How can an antibody grip a small surface where oily and charged side chains lie side by side? This site on the sulfur carrier protein ThiS, from Flavobacteriaceae, spans strands, a helix and loops. A binder has to cover nonpolar groups there while replacing the water it strips from polar ones.

The target sequence is: MIKIQVNDSFLEIRENTNIIQVLEQLKSPIDGVAIAINNTIIPRNLWDKMKFTNNDNVLIIQATQGG

The starting antibody Fv is: VH: EVQLVESGGGLVQPGGSLRLSCAASGFLFNFYDMNWVRQAPGKGLEWVGEIKPKSDGSTTHYAESVKGRFTISRDDSKNSLYLQMNSLKTEDTAVYYCARAPKKNVAPGIRIRTEMPWGQGTTVTVSS VL: DIVMTQTPLSLSVTPGQPASISCKSSQSLLNSYGYTYLNWVLQKPGQSPQRLIYEVSYRSSGVPDRFSGSGSGTDFTLKISRVEAEDVGVYYCMQSLRLLTFGQGTKLEIK

This is the structural model for those sequences.
């Protein structure tokens, strides 16, 4: 198990968990969002391939929601 | 800097109506279930109702004491939660809080820690 | 609805002494994945409620380690190992397994 922060949530996840699975756990929309890990934007085509490292800081960023 | 700010409280006569608002900022409002909780003067906390995100059908649930009189709605484009109160009674006199529901754990071996912020409250007084 | 029952409803404690609050639920708060949705909420005088403890025993951010939660199923306890003046207020247990319900509250005072 590793620990990551996603916005103001803290998650304990299995080491092989990918970005898609994290979004599903948080019930996040997949459309209209961008993902940054440690201030680096992760292209959408990598979301099912990238693995997290312990203590990663993940930001879910909405481009158009709310406004 | 998660913030929830309630407004719309005031003095109203029994049988009247009032609409409360809760403005949210600093978090992804459309990800979360939202709650209204009230506290009558000198009394404990009483859950009023909830509304789920649009992704869960915006489903609402209410305490029995307010069913048929109160309606919860949300506008995700404005990051706002609403409570429409109709047919008000003196026992509805309270401070009304909005609160963000924390995320639930939905699988074994996964732990999600999400804070449960509350607003400052807005006072509703129902009195002749 | 899940009924939450707290005891005592009022508690007067000498500073530096321990305090203990009991909460019983009318149904088990354990879900099918092994998580127990029992929370403790504090409302300090003149303030909004704030969550102290979630999932029985986990402290929310910034909560001192003198606060501890324990219990299982339907029986839960909040303990304060050494009460300080800043701990005064009303403590509620709250279940979040289903639609939120609160205990009656326990008013903690310093004597």
């Amino acid at each position: 198990m590793i620990k990551i922060q996603v916005n103001d949530s803290f998650l304990e996840i299995r080491e092989n968990t990918n970005i898609i699975q994290v979004l599903e756990q948080l019930k996040s929309p997949i459309d209209g969002v961008a993902i940054a890990i440690n201030n680096t934007i992760i292209p959408r085509n990598l979301w099912d391939k990238m693995k997290f490292t312990n203590n990663d800081n993940v930001l879910i960023i909405q481009a158009t929601q709310g406004g | 800097e998660v913030q929830l700010v309630e407004s719309g409280g005031g003095l109203v006569q029994p049988g009247g109506s009032l609409r409360l608002s809760c403005a949210a900022s600093g978090f992804l409002f459309n990800f979360y279930d939202m709650n209204w909780v009230r506290q009558a003067p000198g009394k404990g906390l009483e859950w009023v109702g909830e509304i789920k995100p649009k992704s869960d059908g915006s489903t609402t649930h209410y305490a029995e004491s307010v069913k048929g009189r109160f309606t919860i709605s949300r506008d995700d484009s404005k990051n706002s939660l609403y409570l429409q109160m109709n047919s008000l009674k003196t026992e509805d006199t309270a401070v009304y809080y909005c609160a963000r529901a924390p995320k639930k754990n939905v699988a074994p071996g996964i732990r999600i820690r999400t804070e449960m912020p509350w607003g400052q409250g807005t006072t509703v007084t129902v009195s002749s | 609805d899940i009924v939450m029952t707290q005891t005592p409803l009022s508690l007067s404690v000498t500073p530096g002494q321990p305090a203990s609050i009991s909460c019983k639920s009318s149904q088990s708060l354990l879900n099918s994945y092994g998580y127990t949705y029992l929370n403790w909420v504090l409302q300090k005088p003149g303030q909004s409620p704030q969550r102290l403890i979630y999932e029985v025993s986990y402290r929310s951010s910034g909560v001192p380690d003198r606060f501890s939660g324990s219990g299982s199923g339907t029986d839960f306890t909040l303990k304060i190992s050494r009460v300080e003046a800043e701990d005064v207020g009303v403590y509620y247990c709250m279940q979040s397994l289903r639609l939120l319900t609160f205990g009656q509250g326990t008013k903690l005072e310093i004597k």

All structures and binding outcomes here come from computation, not from measurement. Numbering runs sequentially along each chain rather than following an antibody scheme. Binder residues are marked VH or VL, and unmarked residues belong to the target. Each step is compared with the reference, the best design so far.

Step 1. VH K103, in CDR-H3, rests against target L26 and hydrogen bonds to its backbone. What follows from K to R at position 103?

Prediction: The mutation is expected to enhance affinity and joins the reference. Arginine keeps both interactions, while VH F31 reaches L26, VH D33 forms a salt bridge with K27, and VH D56 settles against K27. The broader guanidinium group may seat this target loop better against the neighboring CDRs.

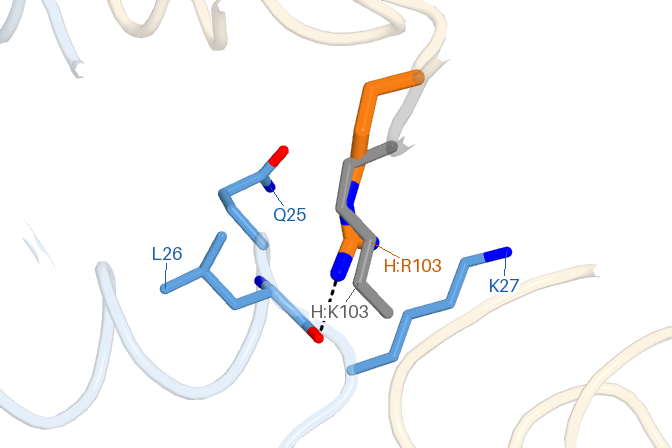
VH K to R at position 103 is shown near Q25, L26 and K27, with the old side chain gray, the new one orange and target residues blue. These views use one predicted model apiece and draw its polar contacts as dashes; the text goes by what most predictions agree on, which may be fewer bonds.

Step 2. VH S55, in CDR-H2, only grazes target K27. How does S to W at position 55 fare?

Prediction: Binding is reduced in the model, so serine stays. Tryptophan lies against K27 and P29, and VH V106 meets Q25. However, VH L28 loses Q62, VH F31 loses L26, and the VH D33 salt bridge breaks. The bulky ring probably makes room for itself by shifting the interface.

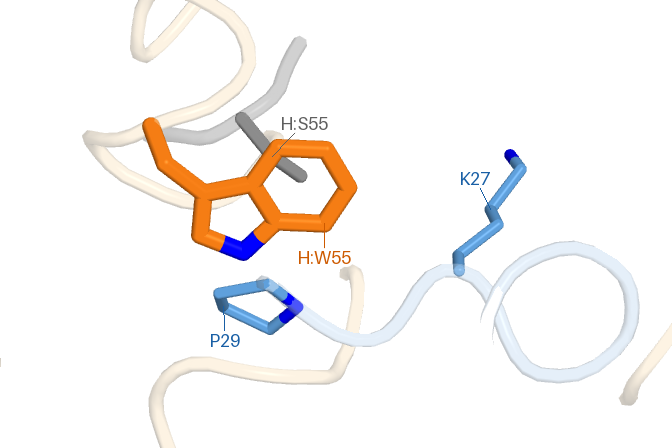
VH S to W at position 55 appears beside target K27 and P29, with the old binder laid onto the new pose.

Step 3. VH Y32, in CDR-H1, has only glancing contact with target D8 and S9. What is the effect of Y to A at position 32?

Prediction: The change is predicted to be damaging and is dropped. The complex cannot be modelled reliably, leaving its contacts unknown. The ring may support the binder's own loops.

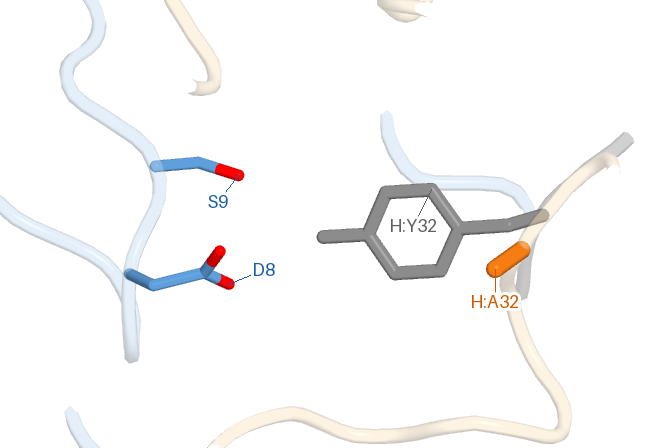
VH Y to A at position 32 is shown with target D8 and S9.

Step 4. VH G109, in CDR-H3, shares a backbone hydrogen bond with target R14. What does G to D at position 109 do?

Prediction: Predicted binding is improved, and aspartate is carried forward. It lies against R14, although this model lacks the backbone bond and the packing of VH F31 with L26 and VH R111 with E12. A negative charge beside the target arginine plausibly outweighs those losses.

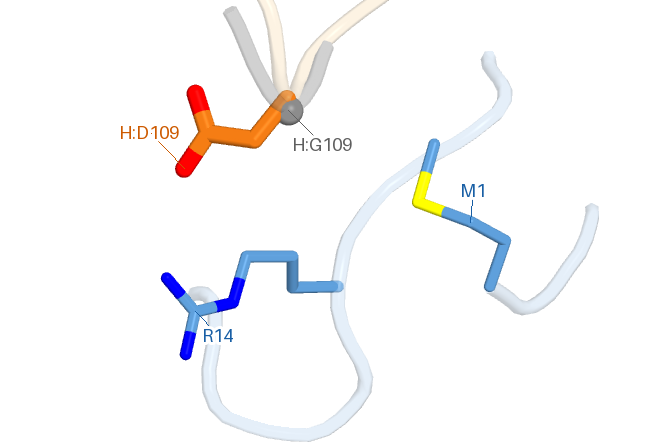
VH G to D at position 109 is shown with target M1 and R14.

Step 5. VH N30, in CDR-H1, brushes target P29 and Q62. How does N to T at position 30 compare?

Prediction: Threonine is expected to reduce affinity, so the reference stands. Only a faint contact with Q62 remains. A shorter, branched side chain may reach this polar partner less well, though the contacts offer little explanation.

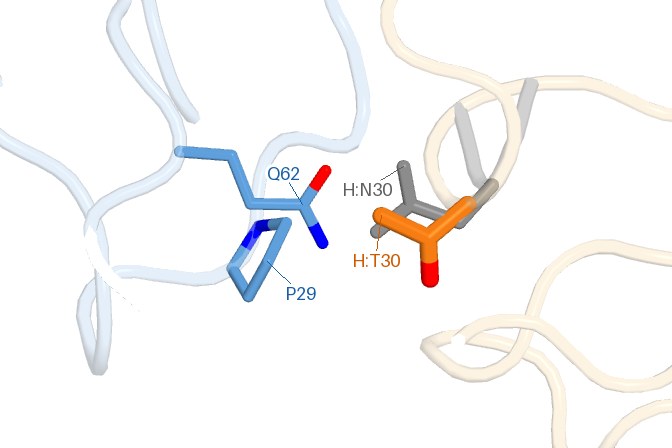
VH N to T at position 30 appears beside target P29 and Q62.

Step 6. VH I112, in CDR-H3, nestles among target L11, Q25 and L26. What comes of I to L at position 112?

Prediction: Predicted binding is sharply reduced, and isoleucine stays. No dependable bound arrangement emerges. Leucine is similarly oily but branches farther from the backbone, which suggests that shape matters in this spot between strand and helix.

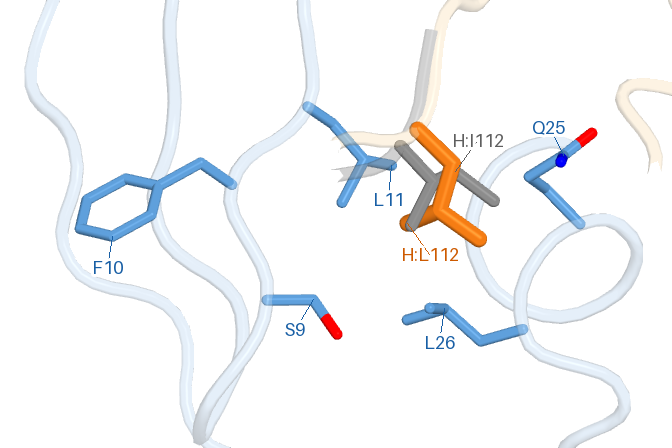
VH I to L at position 112 is shown with target L11, Q25 and L26.

Step 7. VH A107, in CDR-H3, lies just within reach of target Q25. What happens with A to S at position 107?

Prediction: Serine is expected to enhance affinity greatly and enters the reference. Its own contact with Q25 remains slight, but VH I110 now also meets L11, T17 and Q21. The benefit is probably indirect, with the hydroxyl favoring a loop shape that seats the isoleucine more fully.

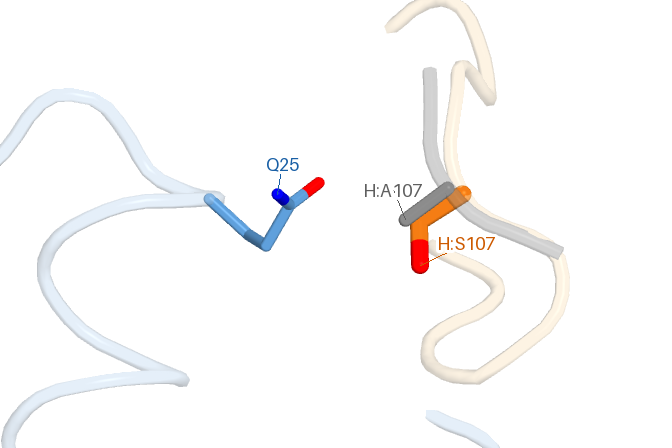
VH A to S at position 107 appears beside target Q25.

Step 8. VH R113, in CDR-H3, makes a backbone hydrogen bond with target F10 and a salt bridge with E12. How does R to F at position 113 fare?

Prediction: The mutation is predicted to be tolerated, with no clear gain, so arginine remains. Phenylalanine keeps the backbone bond and lies across F10 and E12. That packing may roughly repay the lost salt bridge.

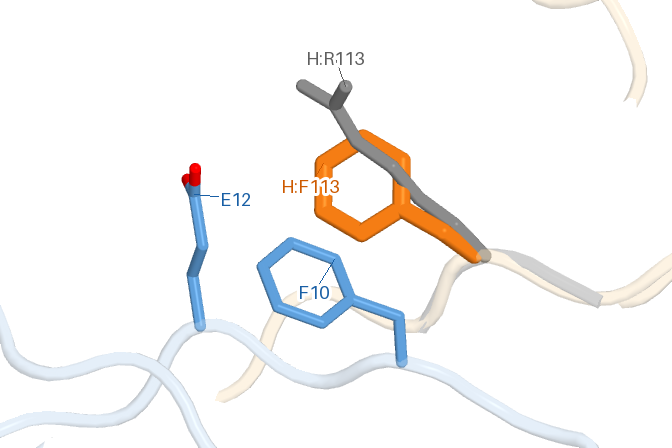
VH R to F at position 113 is shown with target F10 and E12.

Step 9. VH Y32 still only skims target D8 and S9. What follows from Y to G at position 32?

Prediction: Glycine is predicted to be severely damaging and is not kept. It has no stable target contact. VH L28 gains N7 and VH R103 bonds to the Q25 backbone, but VH D33 loses its salt bridge with K27. Replacing the ring with a flexible residue likely loosens CDR-H1.

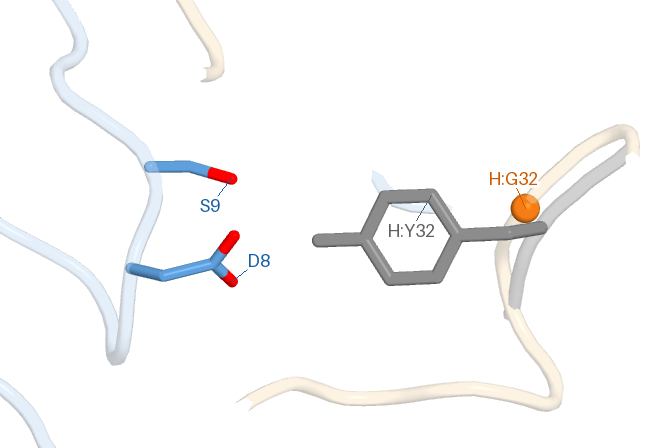
VH Y to G at position 32 appears beside target D8 and S9.

Step 10. With VH S107 now in place, VH I112 still contacts target L11, Q25 and L26. What does I to L at position 112 do in this setting?

Prediction: Leucine is again expected to reduce affinity greatly, and the reference holds. The binder's placement is once more uncertain. The same result in both backgrounds supports a preference for isoleucine's shape.

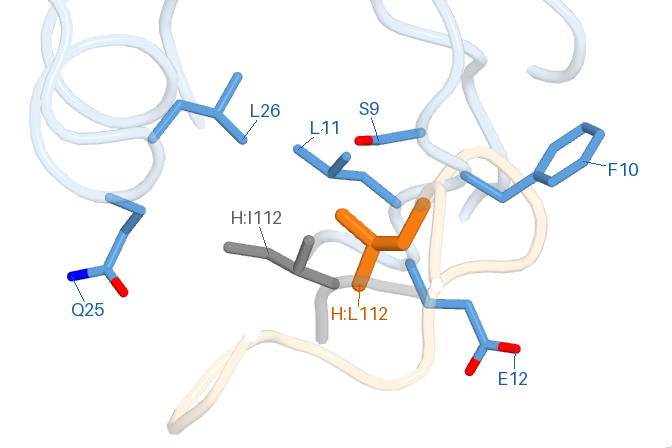
VH I to L at position 112 is laid onto the earlier design's pose, near target L11, Q25 and L26.

Step 11. VH R111, in CDR-H3, lies along target E12, and their backbones share a hydrogen bond. What is the effect of R to G at position 111?

Prediction: Predicted binding is greatly reduced, so arginine stays. The modelled complex is too uncertain to read. Glycine can make backbone bonds, but it offers no side-chain packing and may leave this stretch too mobile to pair with the target strand.

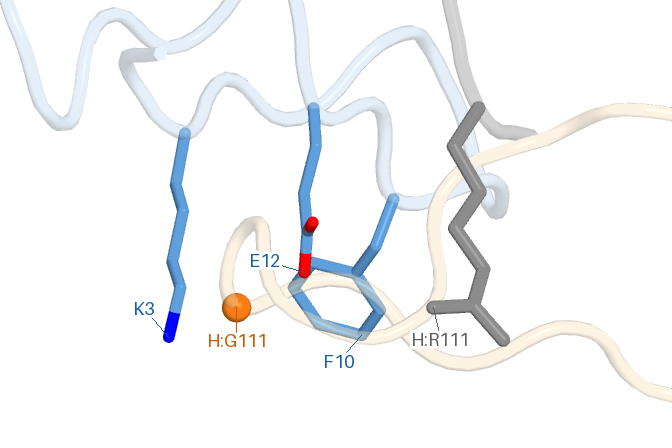
VH R to G at position 111 is laid onto the earlier design's pose, near target K3, F10 and E12.

Step 12. VH Y32 sits at the fringe of target D8 and S9. How does Y to H at position 32 compare?

Prediction: Predicted binding is essentially unchanged, and tyrosine is retained. Histidine makes no lasting contact with the target. Taken with the alanine and glycine results, this suggests that an aromatic ring here serves the binder's own structure.

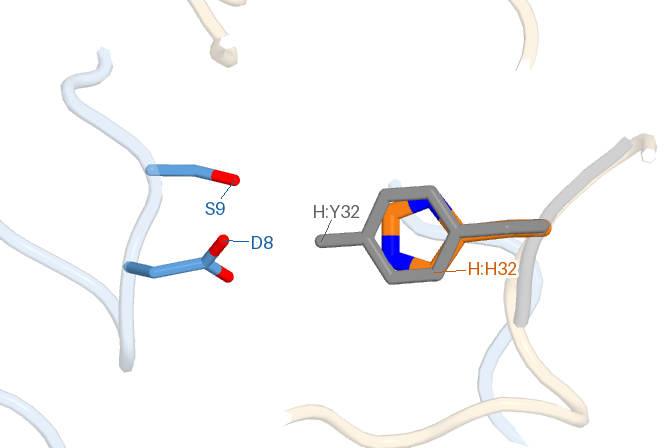
VH Y to H at position 32 is shown with target D8 and S9.

Step 13. VH T114, in CDR-H3, hydrogen bonds to target S9. What comes of T to R at position 114?

Prediction: The mutation is predicted to be highly damaging and is set aside. Arginine still bonds to S9 and also presses against it. Elsewhere, VH L28 loses its contact with Q62, VH N30 its hydrogen bond to Q62, and VH R103 its bond to the L26 backbone. Fitting in the long side chain may tilt the target away.

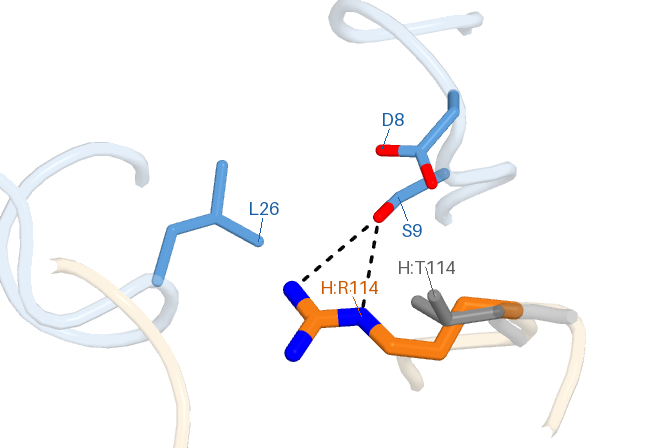
VH T to R at position 114 appears with target D8, S9 and L26.

Step 14. In the current reference, VH N30 hydrogen bonds to target Q62. What happens with N to D at position 30?

Prediction: Aspartate is expected to reduce affinity, so asparagine remains. The hydrogen bond persists, and the contacts do not explain the decline. One possibility is the cost of partly removing water from a charged group.

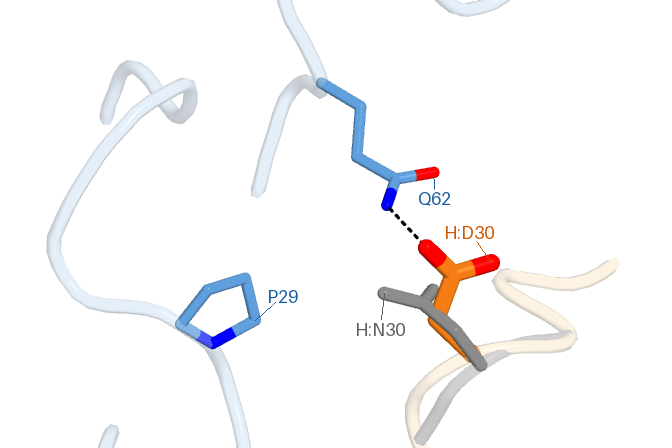
VH N to D at position 30 is shown with target P29 and Q62.

Step 15. VH I110, in CDR-H3, sits among target L11, I13, T17, Q21 and Q25. How does I to L at position 110 fare?

Prediction: Predicted binding is much reduced, and the reference is kept. The variant has no trustworthy docked structure. As at VH position 112, isoleucine's branch next to the backbone may both fit the surface and keep the chain extended.

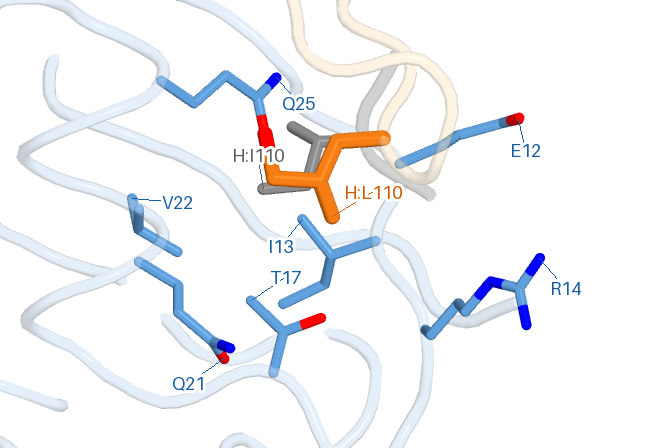
VH I to L at position 110 appears among target I13, T17, Q21 and Q25.

Step 16. VH D56, in CDR-H2, rests against target K27 and forms a salt bridge with it. What does D to S at position 56 do?

Prediction: Serine is predicted to be damaging, and aspartate stays. The small, neutral side chain only just reaches K27, so lost charge pairing is the likely cause.

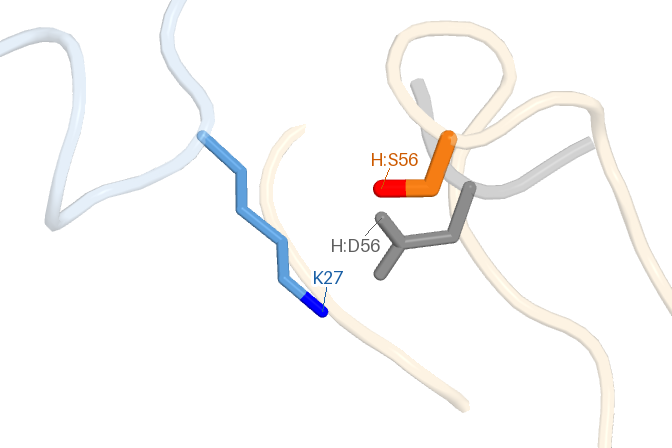
VH D to S at position 56 is shown beside target K27.

The best design overall carries three VH mutations: K to R at position 103, G to D at position 109 and A to S at position 107. VL is unchanged. Predicted binding is greatly improved over the start, and the interface is modelled with confidence.

Its sequence is: VH: EVQLVESGGGLVQPGGSLRLSCAASGFLFNFYDMNWVRQAPGKGLEWVGEIKPKSDGSTTHYAESVKGRFTISRDDSKNSLYLQMNSLKTEDTAVYYCARAPRKNVSPDIRIRTEMPWGQGTTVTVSS VL: DIVMTQTPLSLSVTPGQPASISCKSSQSLLNSYGYTYLNWVLQKPGQSPQRLIYEVSYRSSGVPDRFSGSGSGTDFTLKISRVEAEDVGVYYCMQSLRLLTFGQGTKLEIK

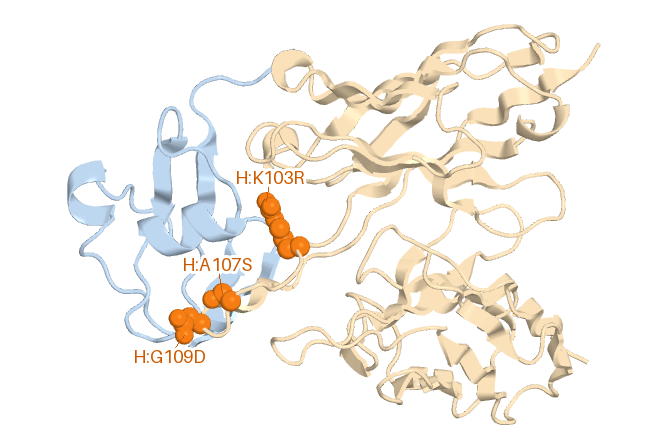
The whole final complex is shown with the target pale blue, the binder pale orange and the side chains that differ from the start as orange spheres.

The predictions favor a CDR-H3 that runs along the target strand, with the backbones of VH D109, R111 and R113 bonded to target R14, E12 and F10. Isoleucines at VH positions 110 and 112 cover the surface between strand and helix, apparently helped by serine at VH position 107. Opposite charges surround this core: VH D33 and D56 meet target K27, VH R100 meets target D8, and VH D109 forms a salt bridge with target R14 in the final model. Arginine is preferred to lysine at VH position 103, despite the like charge of K27 nearby. In CDR-H1, VH L28 and F31 supply nonpolar contact around target I60, and the neutral amide of VH N30 suits target Q62.

There is room for phenylalanine at VH position 113 and histidine at VH position 32. Within VH, the predictions disfavor leucine at 110 or 112, glycine at 111, loss of the ring at 32 or the acid at 56, and threonine or aspartate at 30. They also weigh against bulky replacements at 55 or 114, where added local contact comes with losses elsewhere in the interface.